Study Guide: A Helical Minibinder on a DUF2384 Domain-Containing Protein

The binder covers a patch of its target formed by helices and the loops between them. Part of the patch is oily, lined with alanine, valine, isoleucine and phenylalanine; beside it lies an acidic stretch of glutamate and aspartate. The target is a DUF2384 domain-containing protein from a Deltaproteobacteria bacterium, and the binder is a 64-residue minibinder. All structures and binding effects discussed here come from computation, not from measurement.

Target sequence: MAPSLRQTARLVEEASVGHPQEVAGVVSVLGGAKIVGRNVRSPEDLAELVRKGLPFAALVAVMENYGIARDVLCTILHLSPRNFLRRKDQKRLSPDESDRLYRLARVIAHANRVFEDPEESADWIRSPNVALGKQQPLTLLDTDIGVQQVDQVLGRIEHGIVG

Starting binder sequence: RRLSPAERREAELEFALFAQALETHVRRFLRRNRGLSEEERAEFERLARQEFDARREELRRALR

Predicted structure:
């Protein structure tokens, strides 16, 4: 029993930003190859896609699959209600909005690696957390500092059994 | 010996993170090992509960 817990923790420790597994995880959060294209396989591919603008469908996929209210998502992306409708019509986000959606997707991908269950990831990110001063992780993702704080808590959950 | 207010908050935070980590690893293990018998599953859950209880008692002693 105990060796199995340690073994699982070690495997999760191998994940890092920019790894091929990390790219695939982010693509999955953004709605998969059907939405972002089959040629997004490297950090460079993701960067290029963000510079062009992520498909609006990726925003919808994140919102729907992770149960994120529109107003919360718009706050994270710095996206006004008027611009939300404009982007829906244009079918693409701006580069700045895409970078913010990417950061959110990266955190969700990290949670998915830790929990190995997208529903558990969604519940965790929406639920007040003592480690974050009883704030919801989701509400901290509108700043890079908040993203870093949430990633750190996920890392501690990921490795907490080891030590 | 009594912990300072800051030390108490840190100890409680560390326990909260441990509890989240333990629950996460138990769920992942059981999902990965769906072929366990009911007896094997119960024993694994018992050991996890035992670890949780031991760590909770350690915190309680530290906060006194």
């Amino acid at each position: 029993m105990a060796p199995s817990l340690r073994q699982t923790a070690r495997l999760v420790e191998e994940a890092s930003v920019g790894h091929p597994q990390e790219v695939a995880g982010v693509v999955s959060v953004l709605g998969g190859a059907k939405i972002v294209g089959r040629n997004v396989r490297s950090p460079e591919d993701l960067a290029e896609l963000v510079r062009k603008g992520l498909p609006f469908a990726a925003l919808v996929a994140v919102m729907e699959n992770y149960g994120i209210a529109r107003d919360v998502l718009c706050t994270i992306l710095h996206l006004s209600p008027r611009n939300f409708l404009r982007r829906k019509d244009q079918k693409r986000l701006s580069p700045d909005e895409s970078d913010r959606l990417y950061r959110l997707a990266r955190v969700i991908a990290h949670a998915n690696r830790v929990f190995e269950d997208p529903e558990e990831s969604a519940d965790w990110i929406r639920s007040p957390n003592v480690a974050l001063g009883k704030q919801q992780p989701l509400t901290l993702l509108d700043t890079d500092i908040g993203v870093q704080q949430v990633d750190q808590v996920l890392g501690r959950i990921e490795h907490g059994i080891v030590g | 010996r009594r912990l300072s207010p800051a030390e108490r908050r840190e100890a409680e935070l560390e326990f909260a993170l441990f509890a989240q980590a333990l629950e996460t690893h138990v769920r992942r293990f059981l999902r990965r090992n769906r072929g366990l018998s009911e007896e094997e599953r119960a024993e694994f859950e018992r050991l996890a509960r035992q670890e949780f209880d031991a760590r909770r008692e350690e915190l309680r002693r530290a906060l006194r």

In the starting model, the binder's first helix does most of the work. Its L13, A16, L17 and A21 lie against target residues V130, A131, R156, I157 and G160. Q20 hydrogen-bonds to W124 and N129, while R27, R28, R31 and R32 face the acidic E116, D117 and E120. From the second helix, F44 reaches L5. This design is the first current lead.

1. Is it true, as my colleague thinks, that the L17I variant of the binder binds the target more poorly than the current lead? No, binding is predicted to be comparable. Binder L17 packs against target A131 and R156, and I17 does the same; only a contact between binder T24 and target I157 disappears. The likely reason is that the two side chains are similar in size and equally oily. The lead is unchanged.

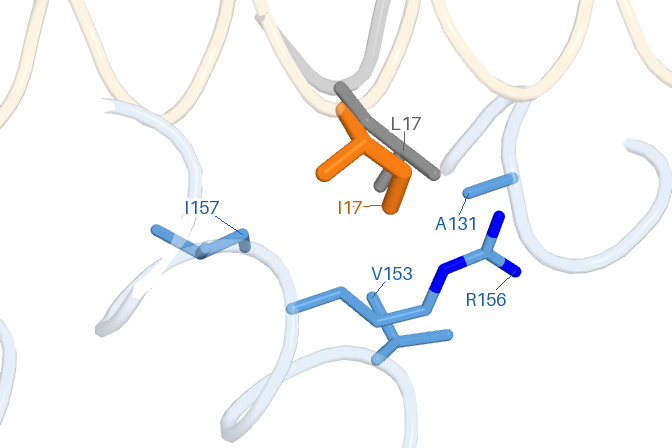
Close-up of L17I near target A131, V153, R156 and I157, with the old side chain in gray, the new one in orange and the target's residues in blue. Each close-up shows one of several predicted models, with close polar atoms joined by dashes; some don't hold up in repeat predictions, and the text doesn't count them.

2. Does A16S sacrifice binding strength? No, strength is predicted to be preserved. Binder A16 rests on target V130, and S16 keeps that contact. Serine is only slightly larger than alanine, which probably explains why the site accepts it. The substitution is not carried forward.

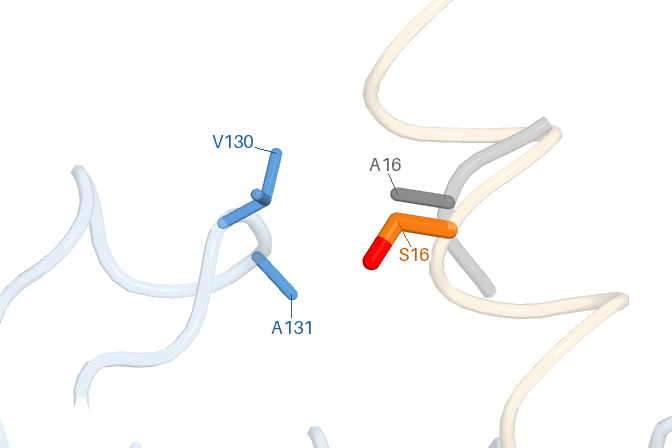
Close-up of A16S with target V130 and A131.

3. State whether the combination of A21G, R28M and F44H is favourable or unfavourable for binding. Unfavourable, by a large predicted margin. In the lead, A21 packs on target I157 and G160, F44 packs on L5, and R28 both bridges to E116 and hydrogen-bonds to the backbone of V114. The variant has no reliable predicted placement, so its new contacts cannot be read. Methionine carries no charge to offer E116, which may contribute, but the three substitutions are not separated. The lead stays.

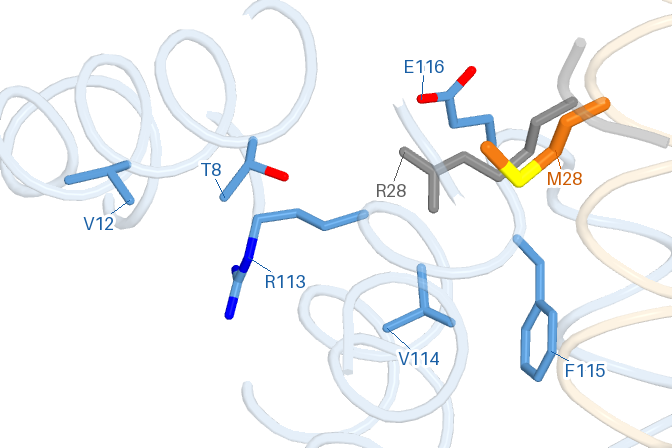
Close-up of R28M with target T8, V12, R113, V114, F115 and E116.

4. Is a variant with E14A, A21S, L22T and R32G likely to be stickier toward the target? No, it is predicted to be much less sticky. S21 gains a hydrogen bond to the backbone of target I157 and touches I161, but the contact with G160 goes. G32 loses the salt bridge that R32 makes with E116, A14 loses a slight contact with R156, and T22 touches I161 as faintly as L22 did. F44 also lets go of L5. The missing charge opposite E116 is a plausible factor, though no single substitution can be blamed. The lead stays.

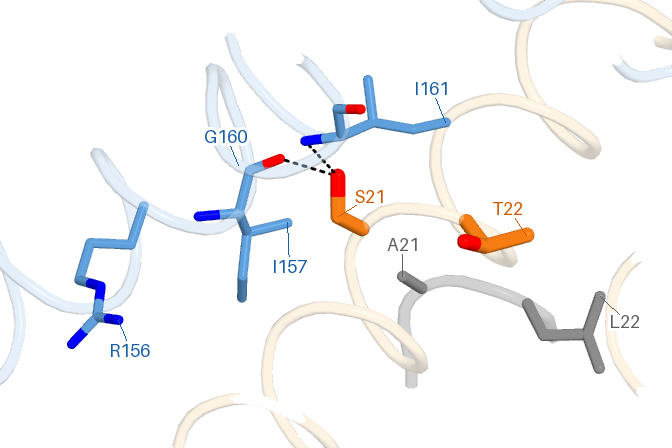
Close-up of A21S and L22T with target R156, I157, G160 and I161.

5. A colleague thinks the variant carrying Q20Y, R28I and R31V binds more poorly than the current lead. Is that so? Yes, your colleague is right as far as the model goes, and the predicted loss is large. Q20 hydrogen-bonds to target W124 and N129; R28 bridges to E116, and R31 to D117 and E120. With no dependable pose for the variant, what replaces these contacts is unknown. I28 and V31 remove two positive charges from an acidic area, a likely but unisolated cause. The lead stays.

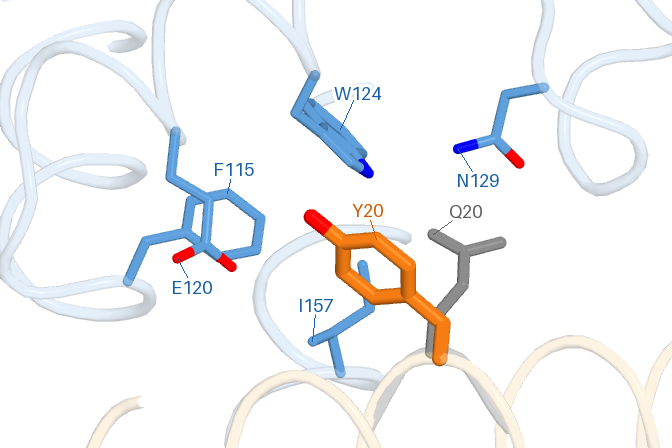
Close-up of Q20Y, with the variant laid onto the earlier design's pose, near target F115, E120, W124, N129 and I157.

6. Do Q20Y, L22W and R28Y together sacrifice binding strength? Yes, some strength is predicted to be lost. Y20 keeps the hydrogen bonds to W124 and N129 and packs more widely, on N129, V130, A131, V153 and I157. W22 now packs on G160. Y28, however, trades the salt bridge with E116 for packing on F115 and E120 and a hydrogen bond to E120. The binder shifts, and L13 and A16 leave A131 and V130. It seems that added aromatic surface does not make up for what is lost, though the share of each substitution is unknown. The lead stays.

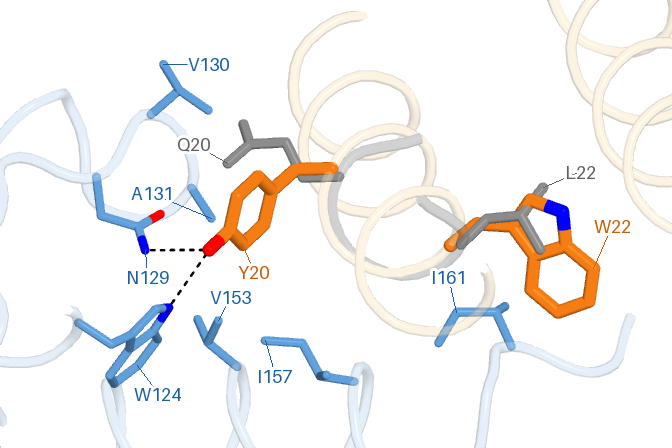
Close-up of Q20Y and L22W, with the old binder laid onto the new pose, near target W124, N129, V130, A131, V153, I157 and I161.

7. State whether H25K is favourable or unfavourable for binding. Unfavourable, according to the prediction. H25 hydrogen-bonds to the backbone of target E158 and packs on I161; K25 only grazes both residues. A21 also loses G160, and F44 loses L5. The lost hydrogen bond is a reasonable explanation in this version of the binder. The lead stays.

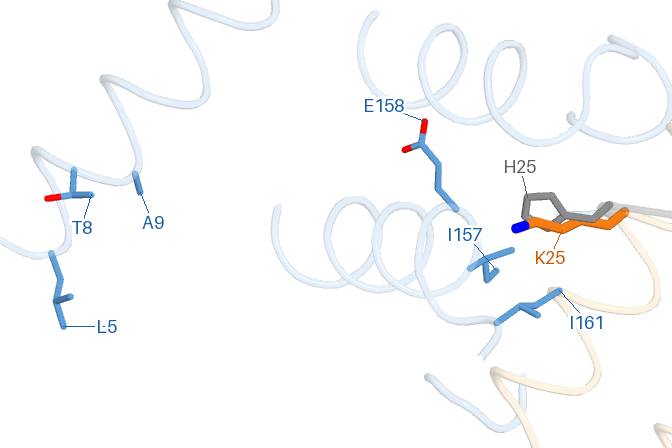
Close-up of H25K with target L5, T8, A9, I157, E158 and I161.

8. Is L13V likely to make the binder stickier toward the target? Yes, it is predicted to be stickier. Yet V13 packs on target A131 just as L13 does, so the contacts do not explain the gain. L13V is carried forward, and the variant becomes the current lead.

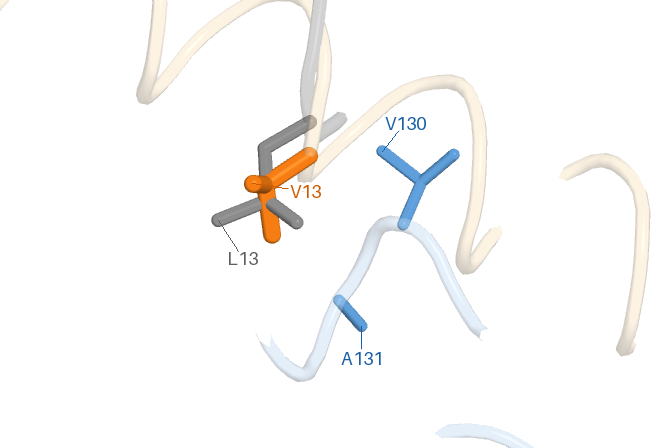
Close-up of L13V with target V130 and A131.

9. Would you agree with a colleague who expects A16S, L17I and H25K, added together to the current lead, to weaken binding? No, the variant is predicted to bind more strongly. S16 still packs on target V130, and I17 on A131 and R156. In this lead H25 only packs on I161, without the earlier hydrogen bond, and K25 makes slight contact with E158 and G160. Lysine may therefore have less to lose here than it did in the starting design. The contacts do not show where the gain comes from, and the three substitutions are not separated. All three join L13V in the new lead.

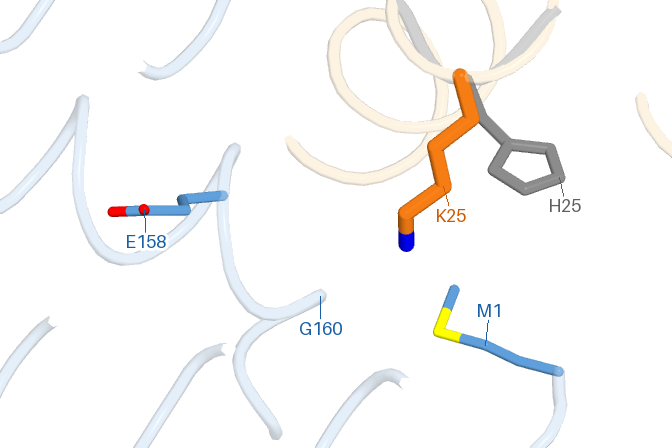
Close-up of H25K, with the old binder laid onto the new pose, near target M1, E158 and G160.

10. Does combining I17A, Q20R, R28K and R31A sacrifice binding strength? Yes, a great deal, by prediction. The lead's I17 packs on target A131 and R156, Q20 hydrogen-bonds to W124 and N129, R28 bridges to E116, and R31 bridges to D117 and E120. The variant's placement is too uncertain to show new contacts. A31 cannot supply a charge to D117 or E120, which may matter, but the four substitutions arrive together. The lead stays.

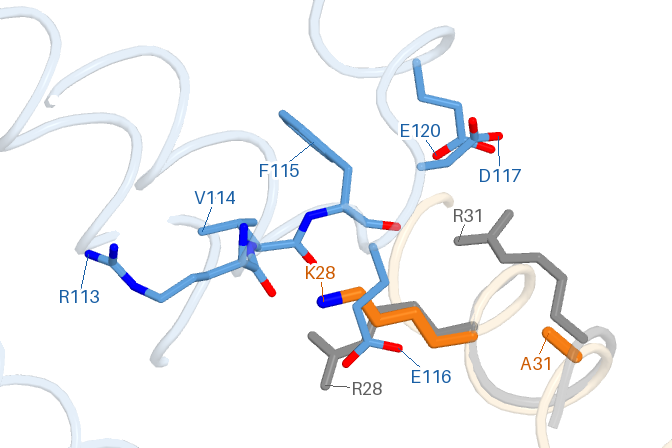
Close-up of R28K and R31A, with the variant laid onto the earlier design's pose, near target R113, V114, F115, E116, D117 and E120.

11. State whether R28Y, on its own, is favourable or unfavourable for binding. Unfavourable, in the model. Y28 keeps the hydrogen bond to the backbone of target V114 and still packs on E116, but loses the salt bridge with E116 and the packing on F115. Nearby, T24 leaves V114 and R31 loses its bridge to E120, while K25 gains contact with I161. The simplest inference is that uncharged tyrosine cannot replace arginine's charge beside E116. The lead stays.

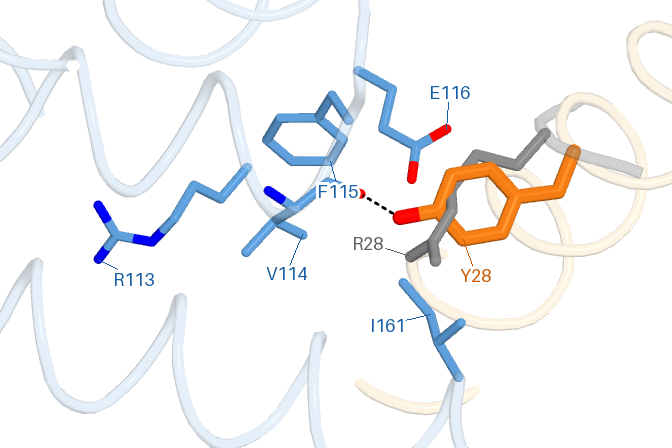
Close-up of R28Y with target R113, V114, F115, E116 and I161.

12. Is the R32E variant likely to be stickier toward the target? No, it is expected to be less sticky. R32 forms a salt bridge with target E116; E32 instead places a like charge near it. R31 also loses its bridges to D117 and E120, and R28 its packing on F115. Repulsion between negative charges is the probable reason. The lead stays.

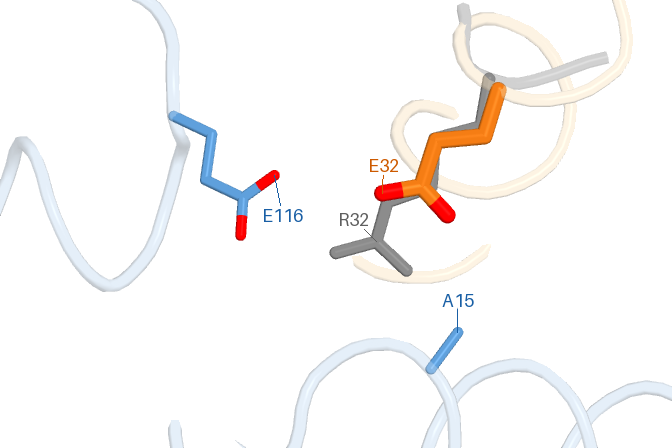
Close-up of R32E, with the old binder laid onto the new pose, near target A15 and E116.

13. My colleague believes the R32H variant binds more poorly than the current lead. Is this true? No, the two are predicted to bind comparably. H32 exchanges the salt bridge with target E116 for a hydrogen bond to the same residue. That remaining polar contact may be enough to hold binding level. The substitution is not carried forward from this variant.

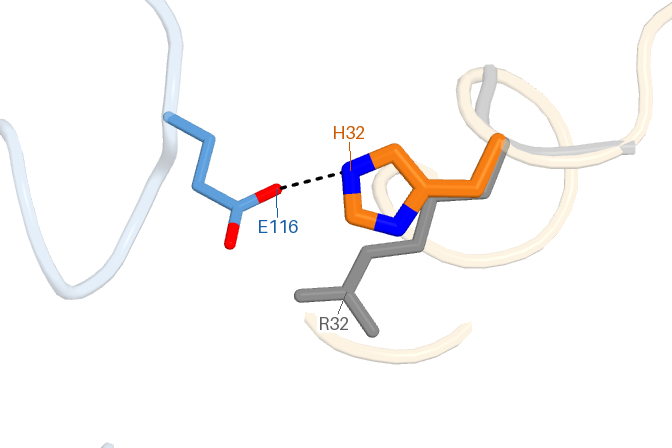
Close-up of R32H with target E116.

14. Does a variant with A21I, R32H, F44R and R46E sacrifice binding strength? No, predicted strength improves. I21 packs on target I157 and G160, where A21 reaches only I157. H32 hydrogen-bonds to E116, and positions 44 and 46 have no steady target contact before or after. The binder shifts slightly in its contacts: T24 and K25 gain I161, while R28 loses F115. Isoleucine's larger oily side chain may help, but A21I is not tested alone. All four substitutions enter the new lead.

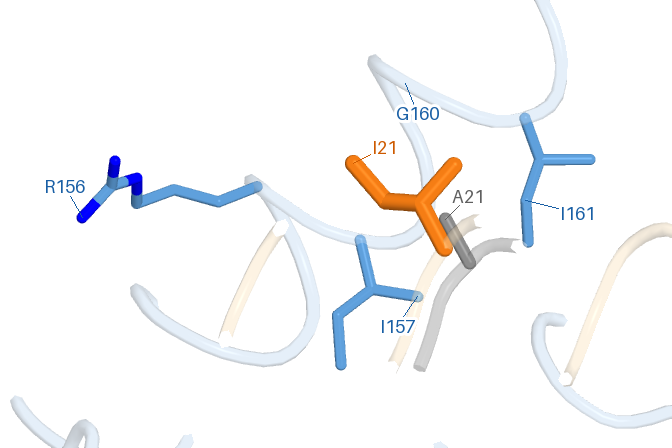
Close-up of A21I with target R156, I157, G160 and I161.

15. State whether A19M is favourable or unfavourable for binding. Unfavourable, with a large predicted loss. Neither A19 nor M19 steadily touches the target, though T24 and K25 both lose contact with target I161. Those losses hardly account for so large a drop; the bulkier methionine may disturb the binder's own packing. The lead stays.

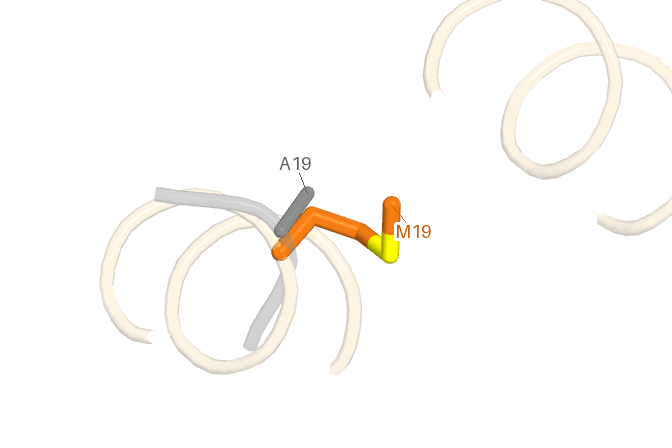
Close-up of A19M, with no target residue close enough to be drawn.

16. Is R64A likely to make the binder stickier toward the target? No, stickiness is likely unchanged. R64 sits at the binder's far end, in a loop, and neither it nor A64 has a steady target contact. Distance from the interface plausibly explains the result. The lead stays.

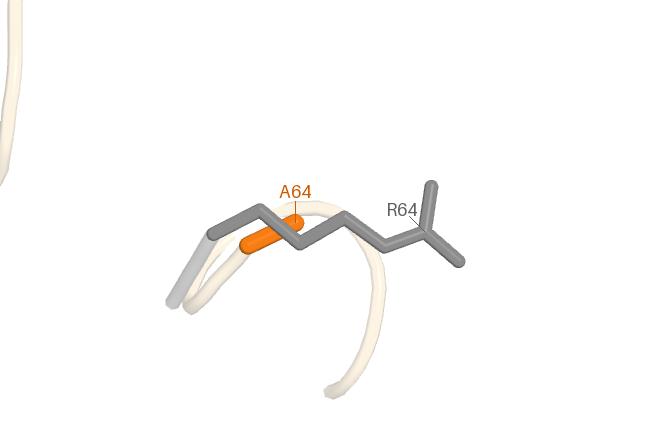
Close-up of R64A, with no target residue close enough to be drawn.

17. Is a colleague right to think that I21M, K25L, R28H and H32Y together make the binder bind more poorly than the current lead? Yes, the prediction agrees, and by a wide margin. I21 packs on target I157 and G160, K25 on I161, R28 bridges to E116, and H32 hydrogen-bonds to E116. The variant cannot be placed with confidence, so its own contacts stay unknown. Losing arginine's firm charge at position 28 may contribute, but nothing here isolates it. The lead stays.

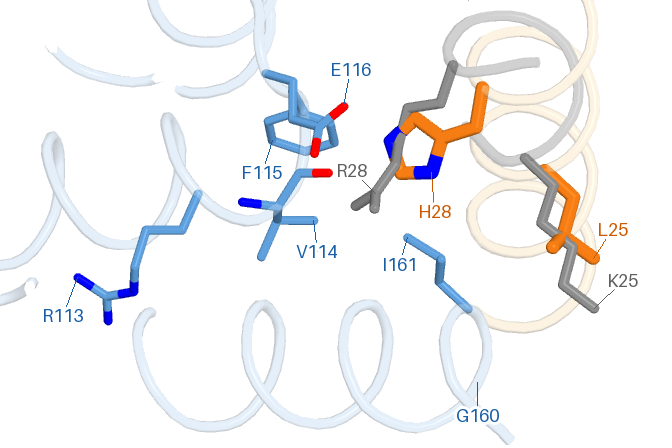
Close-up of R28H and K25L, with the variant laid onto the earlier design's pose, near target R113, V114, F115, E116, G160 and I161.

18. Do E12H, E14R, S16N and I17N sacrifice binding strength when made together? Yes, heavily, by prediction. E12 lightly touches target V130, E14 bridges to R156, S16 packs on V130, and I17 packs on A131 and R156. No trustworthy pose emerges for the variant. R14 would bring a positive charge toward the positive R156, a possible cause among four changes. The lead stays.

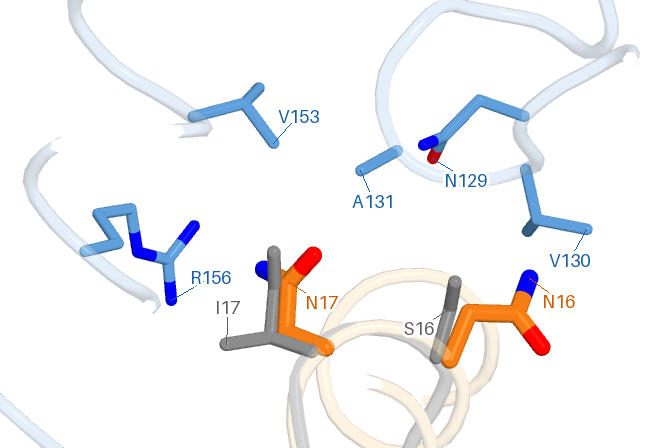
Close-up of I17N and S16N, with the variant laid onto the earlier design's pose, near target N129, V130, A131, V153 and R156.

The overall best is therefore the lead from question 14, which carries L13V, A16S, L17I, A21I, H25K, R32H, F44R and R46E. It is predicted to bind far better than the starting design.

Final binder sequence: RRLSPAERREAEVEFSIFAQILETKVRRFLRHNRGLSEEERAEREELARQEFDARREELRRALR

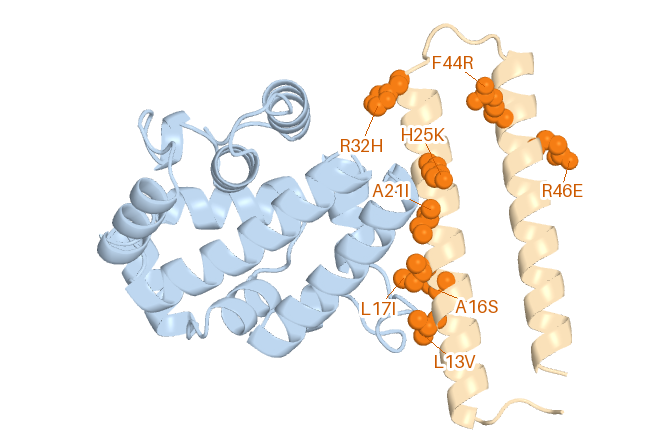
The whole final complex, with the target in pale blue, the binder in pale orange and the side chains that differ from the start as orange spheres.

What does this target want from a binder? The predictions favor a single helix with an oily side and a basic side. Toward target V130, A131, I157 and G160, they favor small or branched side chains: V13, S16, I17 and I21. Leucine and isoleucine look interchangeable at 17. Isoleucine at 21 is promising, but it is known only from a combination, as are the poor results with glycine, serine and methionine there.

Toward E116, D117 and E120, the predictions favor positive charge. Arginine at 28 has the clearest support, since tyrosine does worse even alone; R31 is lost only in poor combinations, and R27, which bridges to E120, is never varied. Position 32 accepts arginine or histidine but not glutamate. Q20, bonded to W124 and N129, and E14, bridged to R156, seem worth keeping, though their replacements are never tested alone. Lysine at 25 depends on context: it is unfavourable in the starting design, yet part of a later improvement.

The predictions advise against negative charge facing E116 and against methionine at 19, even though that position does not touch the target. They also caution against counting contacts: aromatic additions can bring more of them in a weaker variant, and L13V improves the prediction without changing its listed contact.